The binder covered a patch of a probable branched-chain-amino-acid aminotransferase from a Rhodospirillaceae bacterium. The patch took in a short helix and loop near the N-terminus, an arginine-bearing helix later in the chain, and the loops beside it.

Target sequence: MSTARYSMLSQVDDWSSGAAWVDGKFVPAGLAAVSVFDWGFTRSDVTYDVVHVWRGQFFRLADHISRFRRSVAGLRMELRLSDIELSEILHGCVRRSGLRDAYVAMILTRGEPNPKWPKRLPSAFKGSNKLVC

Starting 78-residue minibinder: MRRKVVELKNDEELKELKEAIKEEAGVDFSKPVPPYYNNPLLKPTAYLMILPDGSRARLNIFKENDGSYVVTIIFLDD

Folding the sequences together gives this model.
């Protein structure tokens, strides 16, 4: 993105609802989406784990990642990210959100049956219990 | 609070963004302010900005592990 014509004074605030990571990209939470044909939506073939963040510190992140992986394995799905990569994604969401206090979700769905679309991507952060300071 | 996020690929893009910000707002990149976060993995280099209308904003520059940057602007006087 070129910054030569970019105005920092614009009042448009695309990230006010928080941040998410979906399809390999960070996006504003309001733009995060999965297909309605994803089996996570149509068949509830999905698992998740939620981590509390307070003042930017994740509470027991390693334990939550371990529990998430056990849930993924129990559904016979595969998460192709290392713990370090997953942690980096979660921290990336917090950085972009600007929030000190939040709930961050790790979500894995079975995916969409069409072979043209990615299957079982980690999806969106949802900060429904964000504290407004 | 309203915020903007800018993702930058490398040091050169960060340099260009800093130059653009200096033309539009009051900021001193030699005088960082204390970090906004308590997590060393999140600690940005932070600055206070004064916008032309006199309002304040916090500028956070995060360096990513791959050499890219995330820059956030948090508008403080909403």
């Amino acid at each position: 993105m070129s910054t030569a014509r970019y105005s920092m004074l614009s009042q448009v605030d695309d990230w006010s609802s928080g941040a998410a990571w979906v399809d390999g990209k960070f996006v504003p939470a309001g733009l995060a989406a999965v297909s309605v044909f994803d089996w996570g939506f149509t068949r509830s073939d999905v698992t998740y784990d939620v981590v509390h963040v307070w003042r930017g510190q994740f509470f027991r992140l390693a334990d939550h990642i371990s529990r998430f992986r056990r849930s993924v394995a129990g559904l016979r799905m595969e998460l192709r990210l290392s713990d370090i990569e997953l942690s980096e994604i979660l921290h990336g969401c917090v950085r972009r959100s600007g929030l000190r206090d939040a709930y961050v979700a790790m979500i894995l769905t079975r995916g969409e049956p069409n072979p043209k679309w990615p299957k079982r991507l980690p999806s969106a952060f949802k900060g429904s219990n964000k504290l407004v300071c | 609070m309203r915020r903007k996020v800018v993702e930058l690929k490398n040091d050169e893009e960060l340099k260009e963004l800093k130059e653009a910000i200096k033309e539009e707002a009051g900021v001193d990149f030699s005088k960082p302010v204390p970090p906004y976060y308590n997590n060393p993995l999140l600690k940005p280099t932070a600055y206070l900005m004064i916008l032309p209308d006199g309002s304040r904003a916090r500028l956070n520059i995060f360096k990513e592990n791959d050499g890219s940057y995330v820059v956030t602007i948090i508008f403080l006087d909403d």

All structures and binding effects here were model predictions, and experiments might show something different. Each design was compared with its parent, the best design up to that point.

The first design combined two loop mutations, Y36Q and P52E. Y36 had rested against target R100 and hydrogen-bonded to it through its own backbone, while P52 had touched target L9. Predicted binding was stronger, and this became the parent. Q36 stayed against R100 without the hydrogen bond, and E52 made no lasting contact. Elsewhere, binder R3 gained backbone hydrogen bonds with target W15 and S16, while a few other contacts disappeared. That pairing may have helped, but neither mutation could be credited alone.

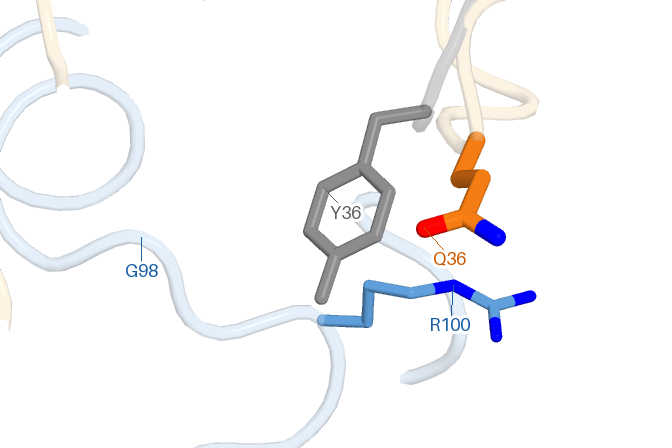
Y36Q beside target G98 and R100, with the old side chain gray, the new one orange and target residues blue. The close-ups each come from a single predicted structure, whose polar contacts are dashed; some don't hold up in repeat predictions, and the text doesn't count them.

Next came V5D with E24K. V5, in the binder's first strand, had paired with the backbone of target D13 and leaned on W15 and R96. E24, in its first helix, had lain along target S7, M8 and L9, hydrogen-bonding to all three. Predicted binding was much weaker, with no reliable placement of the binder. Aspartate probably suited the tryptophan poorly, and lysine could not accept hydrogen bonds as glutamate had; either might have been responsible.

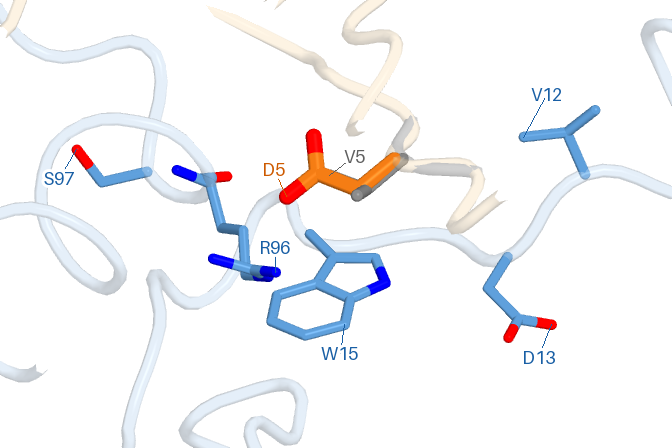
V5D, overlaid on the parent's pose, with target D13, W15 and R96.

K4L changed a first-strand lysine that had hydrogen-bonded to the backbone of target L9 and lain across V12 and D13. This mutation was expected to hurt badly, and the model could not settle on a complex. Leucine has no side-chain donor or charge, so the lysine's polar reach was probably what mattered.

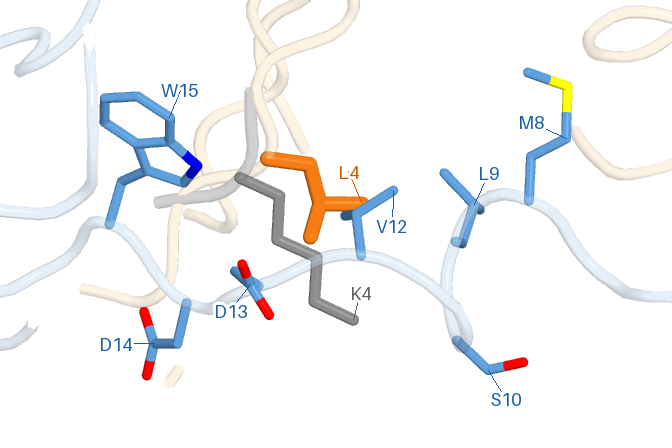
K4L with target L9, V12 and D13.

L51K and I73P altered residues in the second and fourth strands, both of which had only grazed target L9. Predicted binding became far weaker, and the pose was uncertain. Such slight contacts explained little. The binder's fold may have suffered, since proline removes a backbone donor from a strand and lysine puts charge at a hydrophobic position.

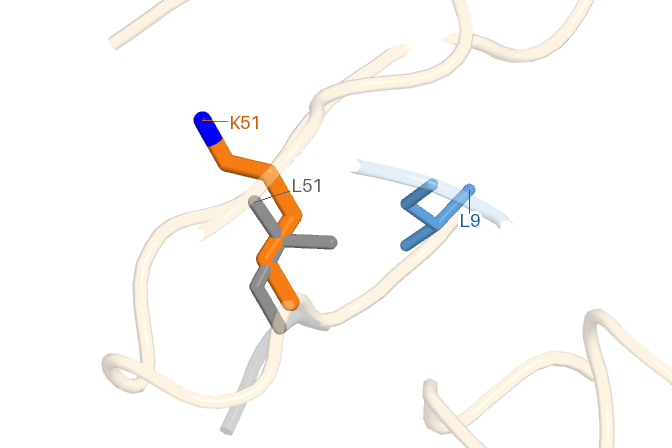
L51K, overlaid on the parent's pose, near target L9.

In the fourth strand, V70M replaced a valine that had sat against target R96. The result was much weaker predicted binding, without a dependable pose. Methionine is longer and more flexible, and perhaps fitted less well than a compact, branched residue suited to a strand.

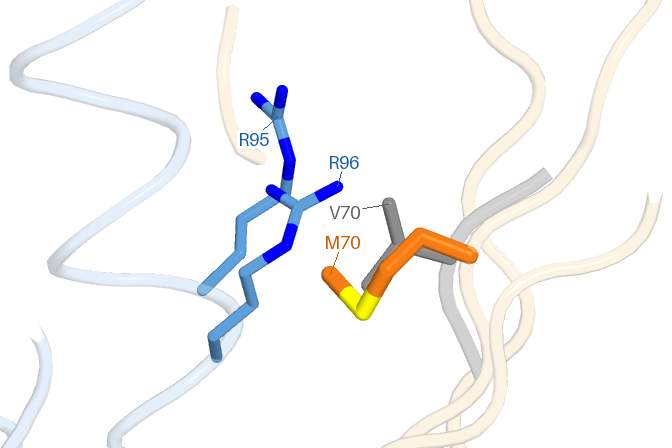
V70M beside target R95 and R96.

Another design brought together N39Y, L42T and T72W. In the binder's long loop, N39 had hydrogen-bonded to target H91 and the backbone of G56, and L42 had nestled among target G56, H91, V94 and R95. T72, in the fourth strand, had just brushed target R95 and R96. The combination was expected to hurt greatly, and no clear binding mode emerged. Lost hydrogen bonds, reduced hydrophobic contact and crowding by two aromatic rings were all plausible causes.

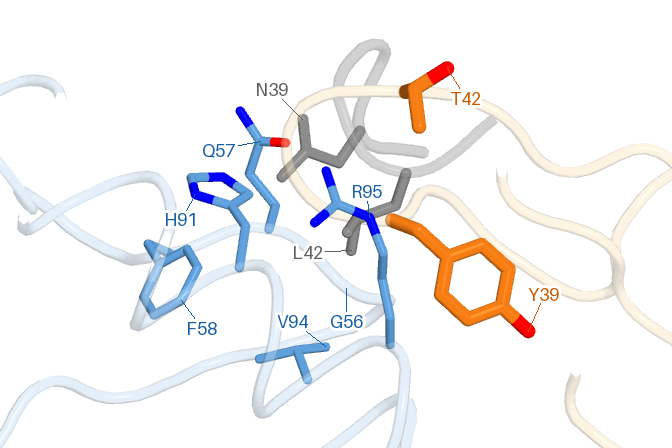
N39Y and L42T, overlaid on the parent's pose, with target G56, H91, V94 and R95.

M1F, K4W and E24L were then made together. M1 had scarcely reached target S16, whereas K4 and E24 had both hydrogen-bonded to the target segment from S7 to L9. Predicted binding was far weaker, and the binder's position was unresolved. Two charged hydrogen-bonding residues had become hydrophobic, a likely cost, though the three effects could not be separated.

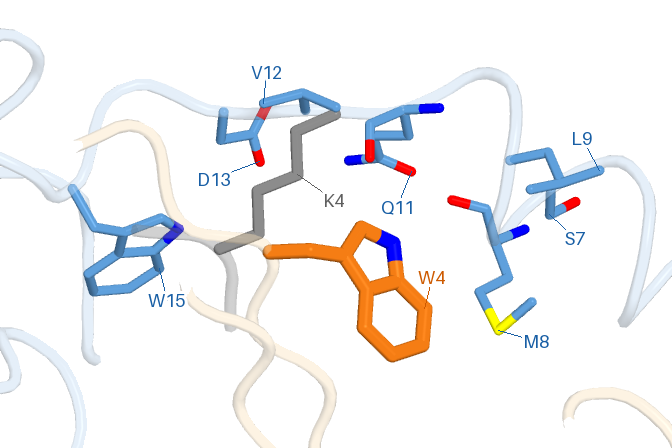
K4W with target L9, V12 and D13.

F62L removed a third-strand aromatic ring that had lain against target R95. On its own it made predicted binding much weaker and left no trustworthy pose. A flat ring can support an arginine's chain and interact with its charge, which leucine would presumably do less well.

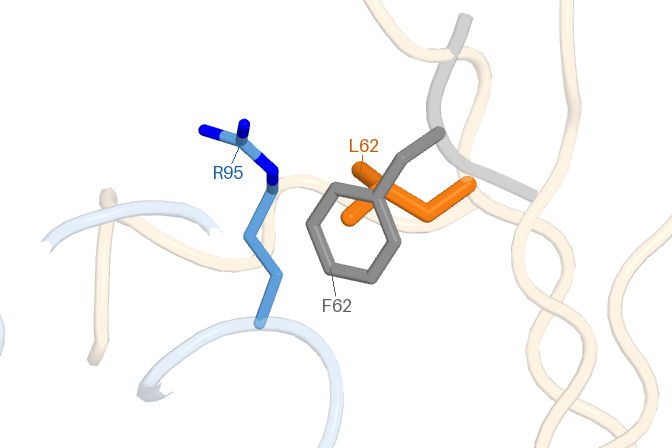
F62L beside target R95.

E7D shortened a first-strand glutamate that had formed a salt bridge with target R96. Although the charge was preserved, the mutation was expected to hurt severely, and the complex was poorly defined. Aspartate may have lacked the reach, and it is also less favorable in a strand.

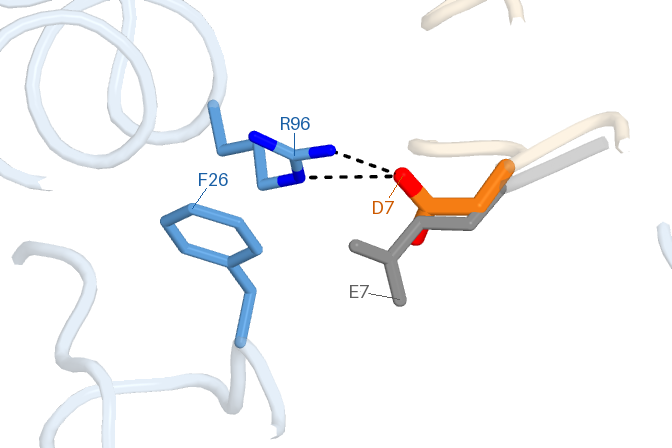
E7D with target F26 and R96.

N38D and L42G both fell in the long loop. N38 had touched target R55 and paired with its backbone, while L42 had occupied the patch around target V94. Predicted binding was weaker. D38 kept the backbone bond and added a salt bridge to R55, and binder Y37 gained a hydrogen bond to the backbone of target G98. However, G42 had no persistent contact, and binder R3 and K4 lost some of theirs. Losing the leucine probably outweighed the gains.

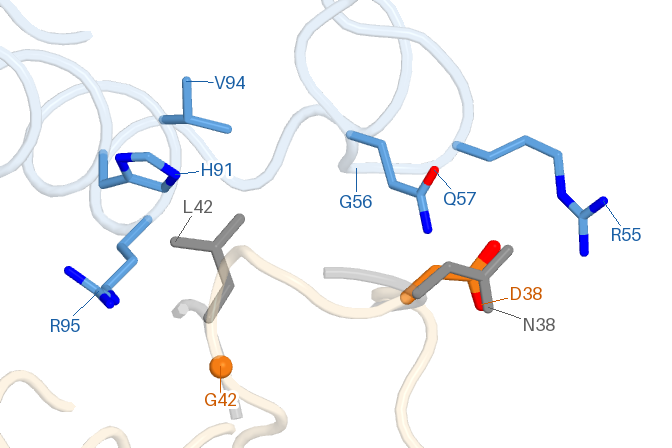
N38D and L42G with target R55, G56, H91, V94 and R95.

F62I returned to the phenylalanine that had supported target R95. Predicted binding was far weaker, with no convincing placement. Isoleucine is both hydrophobic and well suited to strands, so this result, alongside F62L, suggested that the ring's size or aromatic character was important.

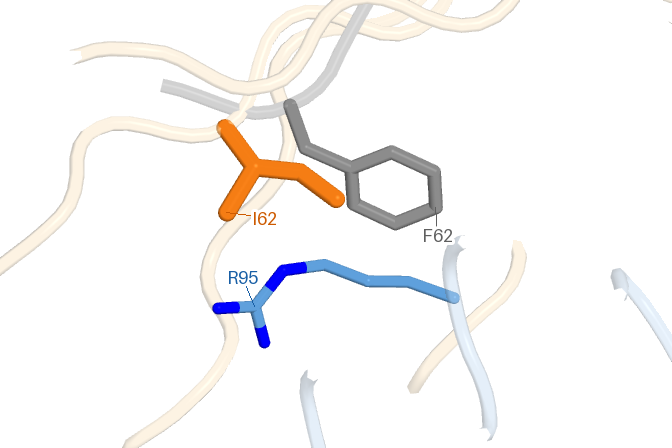
F62I beside target R95.

V5A trimmed the valine that had paired with target D13 and touched W15 and R96. Predicted binding was much stronger, and this design became the parent. A5 kept those contacts and added a hydrogen bond from its backbone to W15, while binder E7 now lay against R96 as well as forming its salt bridge. The smaller side chain probably let the strand settle closer while still offering a nonpolar surface.

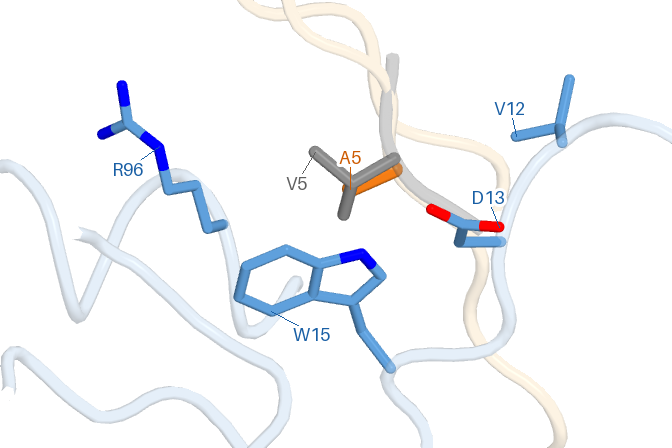
V5A with target D13, W15 and R96.

R3I, A5R and V6L all changed that same strand. R3 had made a network of hydrogen bonds with target W15, S16 and S97 and touched G98 and L99. A5 had sat against target W15 and R96, and V6 against target V12. Together the mutations were expected to hurt a great deal, and the model found no reliable complex. Isoleucine could not supply arginine's side-chain hydrogen bonds, and R5 may have been too bulky and too positive beside R96, but no single cause was isolated.

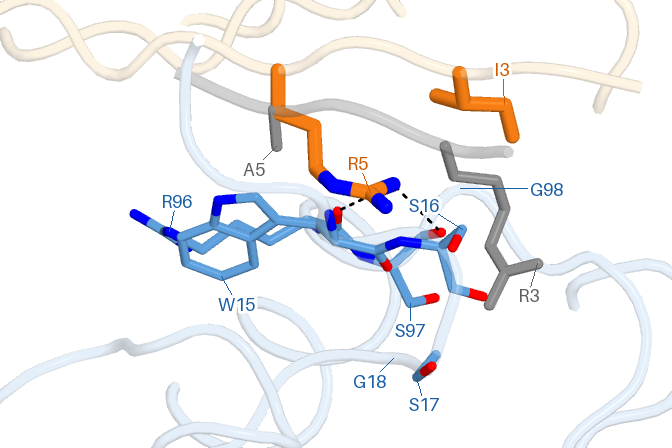
R3I and A5R with target W15, S16, R96 and S97.

A5G was paired with E24R, removing the methyl group next to target W15 and R96 and reversing the charge that faced target S7 to L9. Predicted binding came out much weaker. G5 retained only the backbone bond to D13, and R24 touched L9 without any of the glutamate's hydrogen bonds. Binder R3 gained a hydrogen bond, but K4 and E7 lost contacts. Both sites had given up interactions, so both may have contributed.

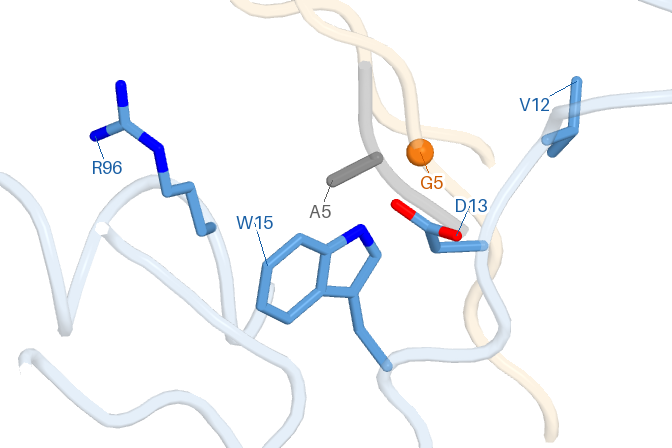
A5G with target D13, W15 and R96.

K4L was tried on this parent together with E7A. K4 had hydrogen-bonded to the backbone of target L9, and E7 had formed the salt bridge to target R96. The pair was expected to hurt heavily, and the pose was again uncertain. Neither replacement could make those polar interactions. K4L had been costly by itself earlier, so the share due to E7A was unknown.

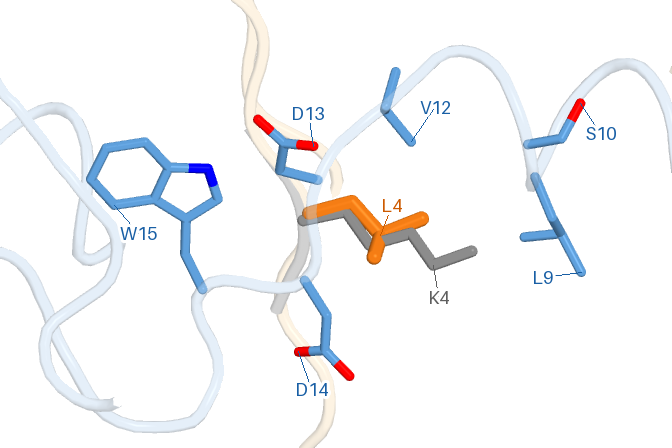
K4L with target L9, V12 and D13.

N38Y and L42T revisited the loop residues that had held target R55 and the patch around V94. Predicted binding was far weaker. Y38 only skimmed R55, G56 and Q57, with the backbone bond gone, and T42 made just a glancing contact with R95. The loop seemed to have lost its seating, perhaps through tyrosine's bulk, threonine's shorter reach, or both.

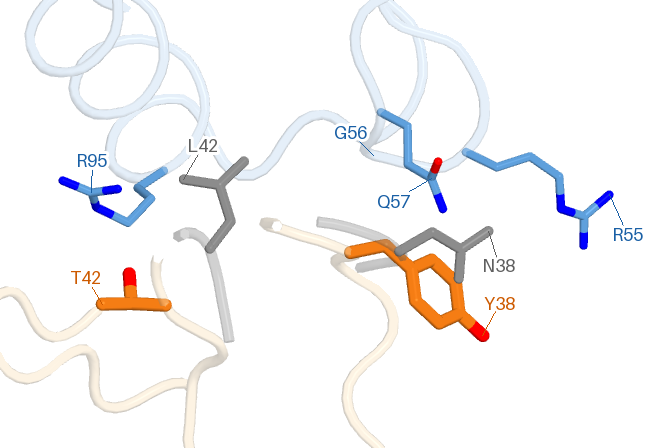
N38Y and L42T with target R55, G56, Q57 and R95, the parent overlaid on the new pose.

L17F and A20G, in the first helix, were combined with L41E in the long loop. L17 and A20 had both touched target M8, and L41 had rested on target H91 while its backbone hydrogen-bonded to R95. These mutations were expected to help, and the design replaced its parent. F17 stayed against M8, G20 nearly lost touch with it, and binder I21 gained contact with target L9. E41 kept the leucine's interactions and added a hydrogen bond to H91. That bond or a better fit around M8 could explain the gain, but the mutations were not tested separately.

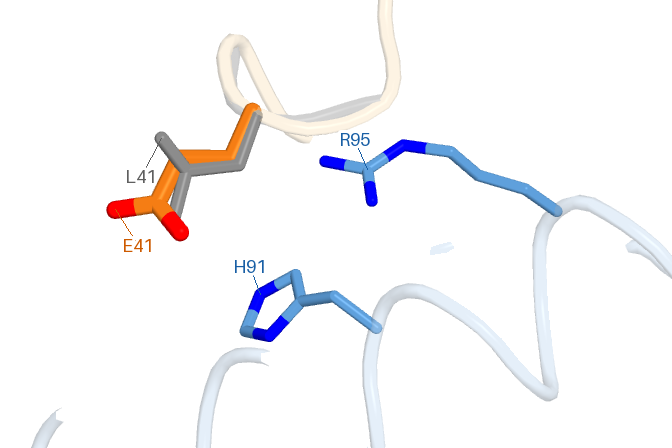
L41E with target H91 and R95.

That design was the best overall, carrying V5A, L17F, A20G, Y36Q, L41E and P52E. Its predicted binding was much stronger than that of the starting binder, and its interface was modelled with confidence.

Final sequence: MRRKAVELKNDEELKEFKEGIKEEAGVDFSKPVPPQYNNPELKPTAYLMILEDGSRARLNIFKENDGSYVVTIIFLDD

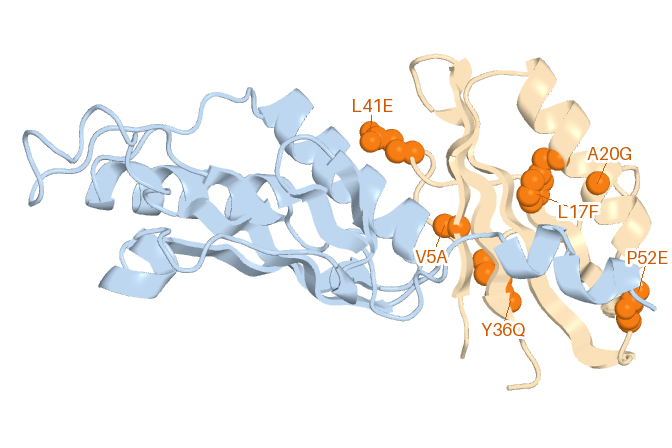
The final complex, with the target pale blue, the binder pale orange and side chains that differ from the start as orange spheres.

Taken together, the predictions favored a binder strand paired closely with the target loop from D13 to S16, with lysine at position 4 reaching the backbone of target L9 and alanine at position 5 against target W15. Around target R95 and R96, they favored an aromatic ring at binder position 62, a compact valine at 70 and a full-length glutamate at 7. Single mutations supported each of these choices. Binder E64 also formed salt bridges to both arginines, but was never varied.

With less certainty, because the mutations came in groups, the predictions favored R3 by target S16 and S97, E24 accepting hydrogen bonds from target S7 to L9, and hydrophobic helix residues over target M8. In the long loop, they favored small polar residues at 38 and 39, leucine at 42 against target V94, and possibly glutamate at 41 beside target H91. They argued against making the polar anchors hydrophobic, reversing the charge at 24, crowding the loop with aromatics, or assuming that a conservative substitution would be harmless.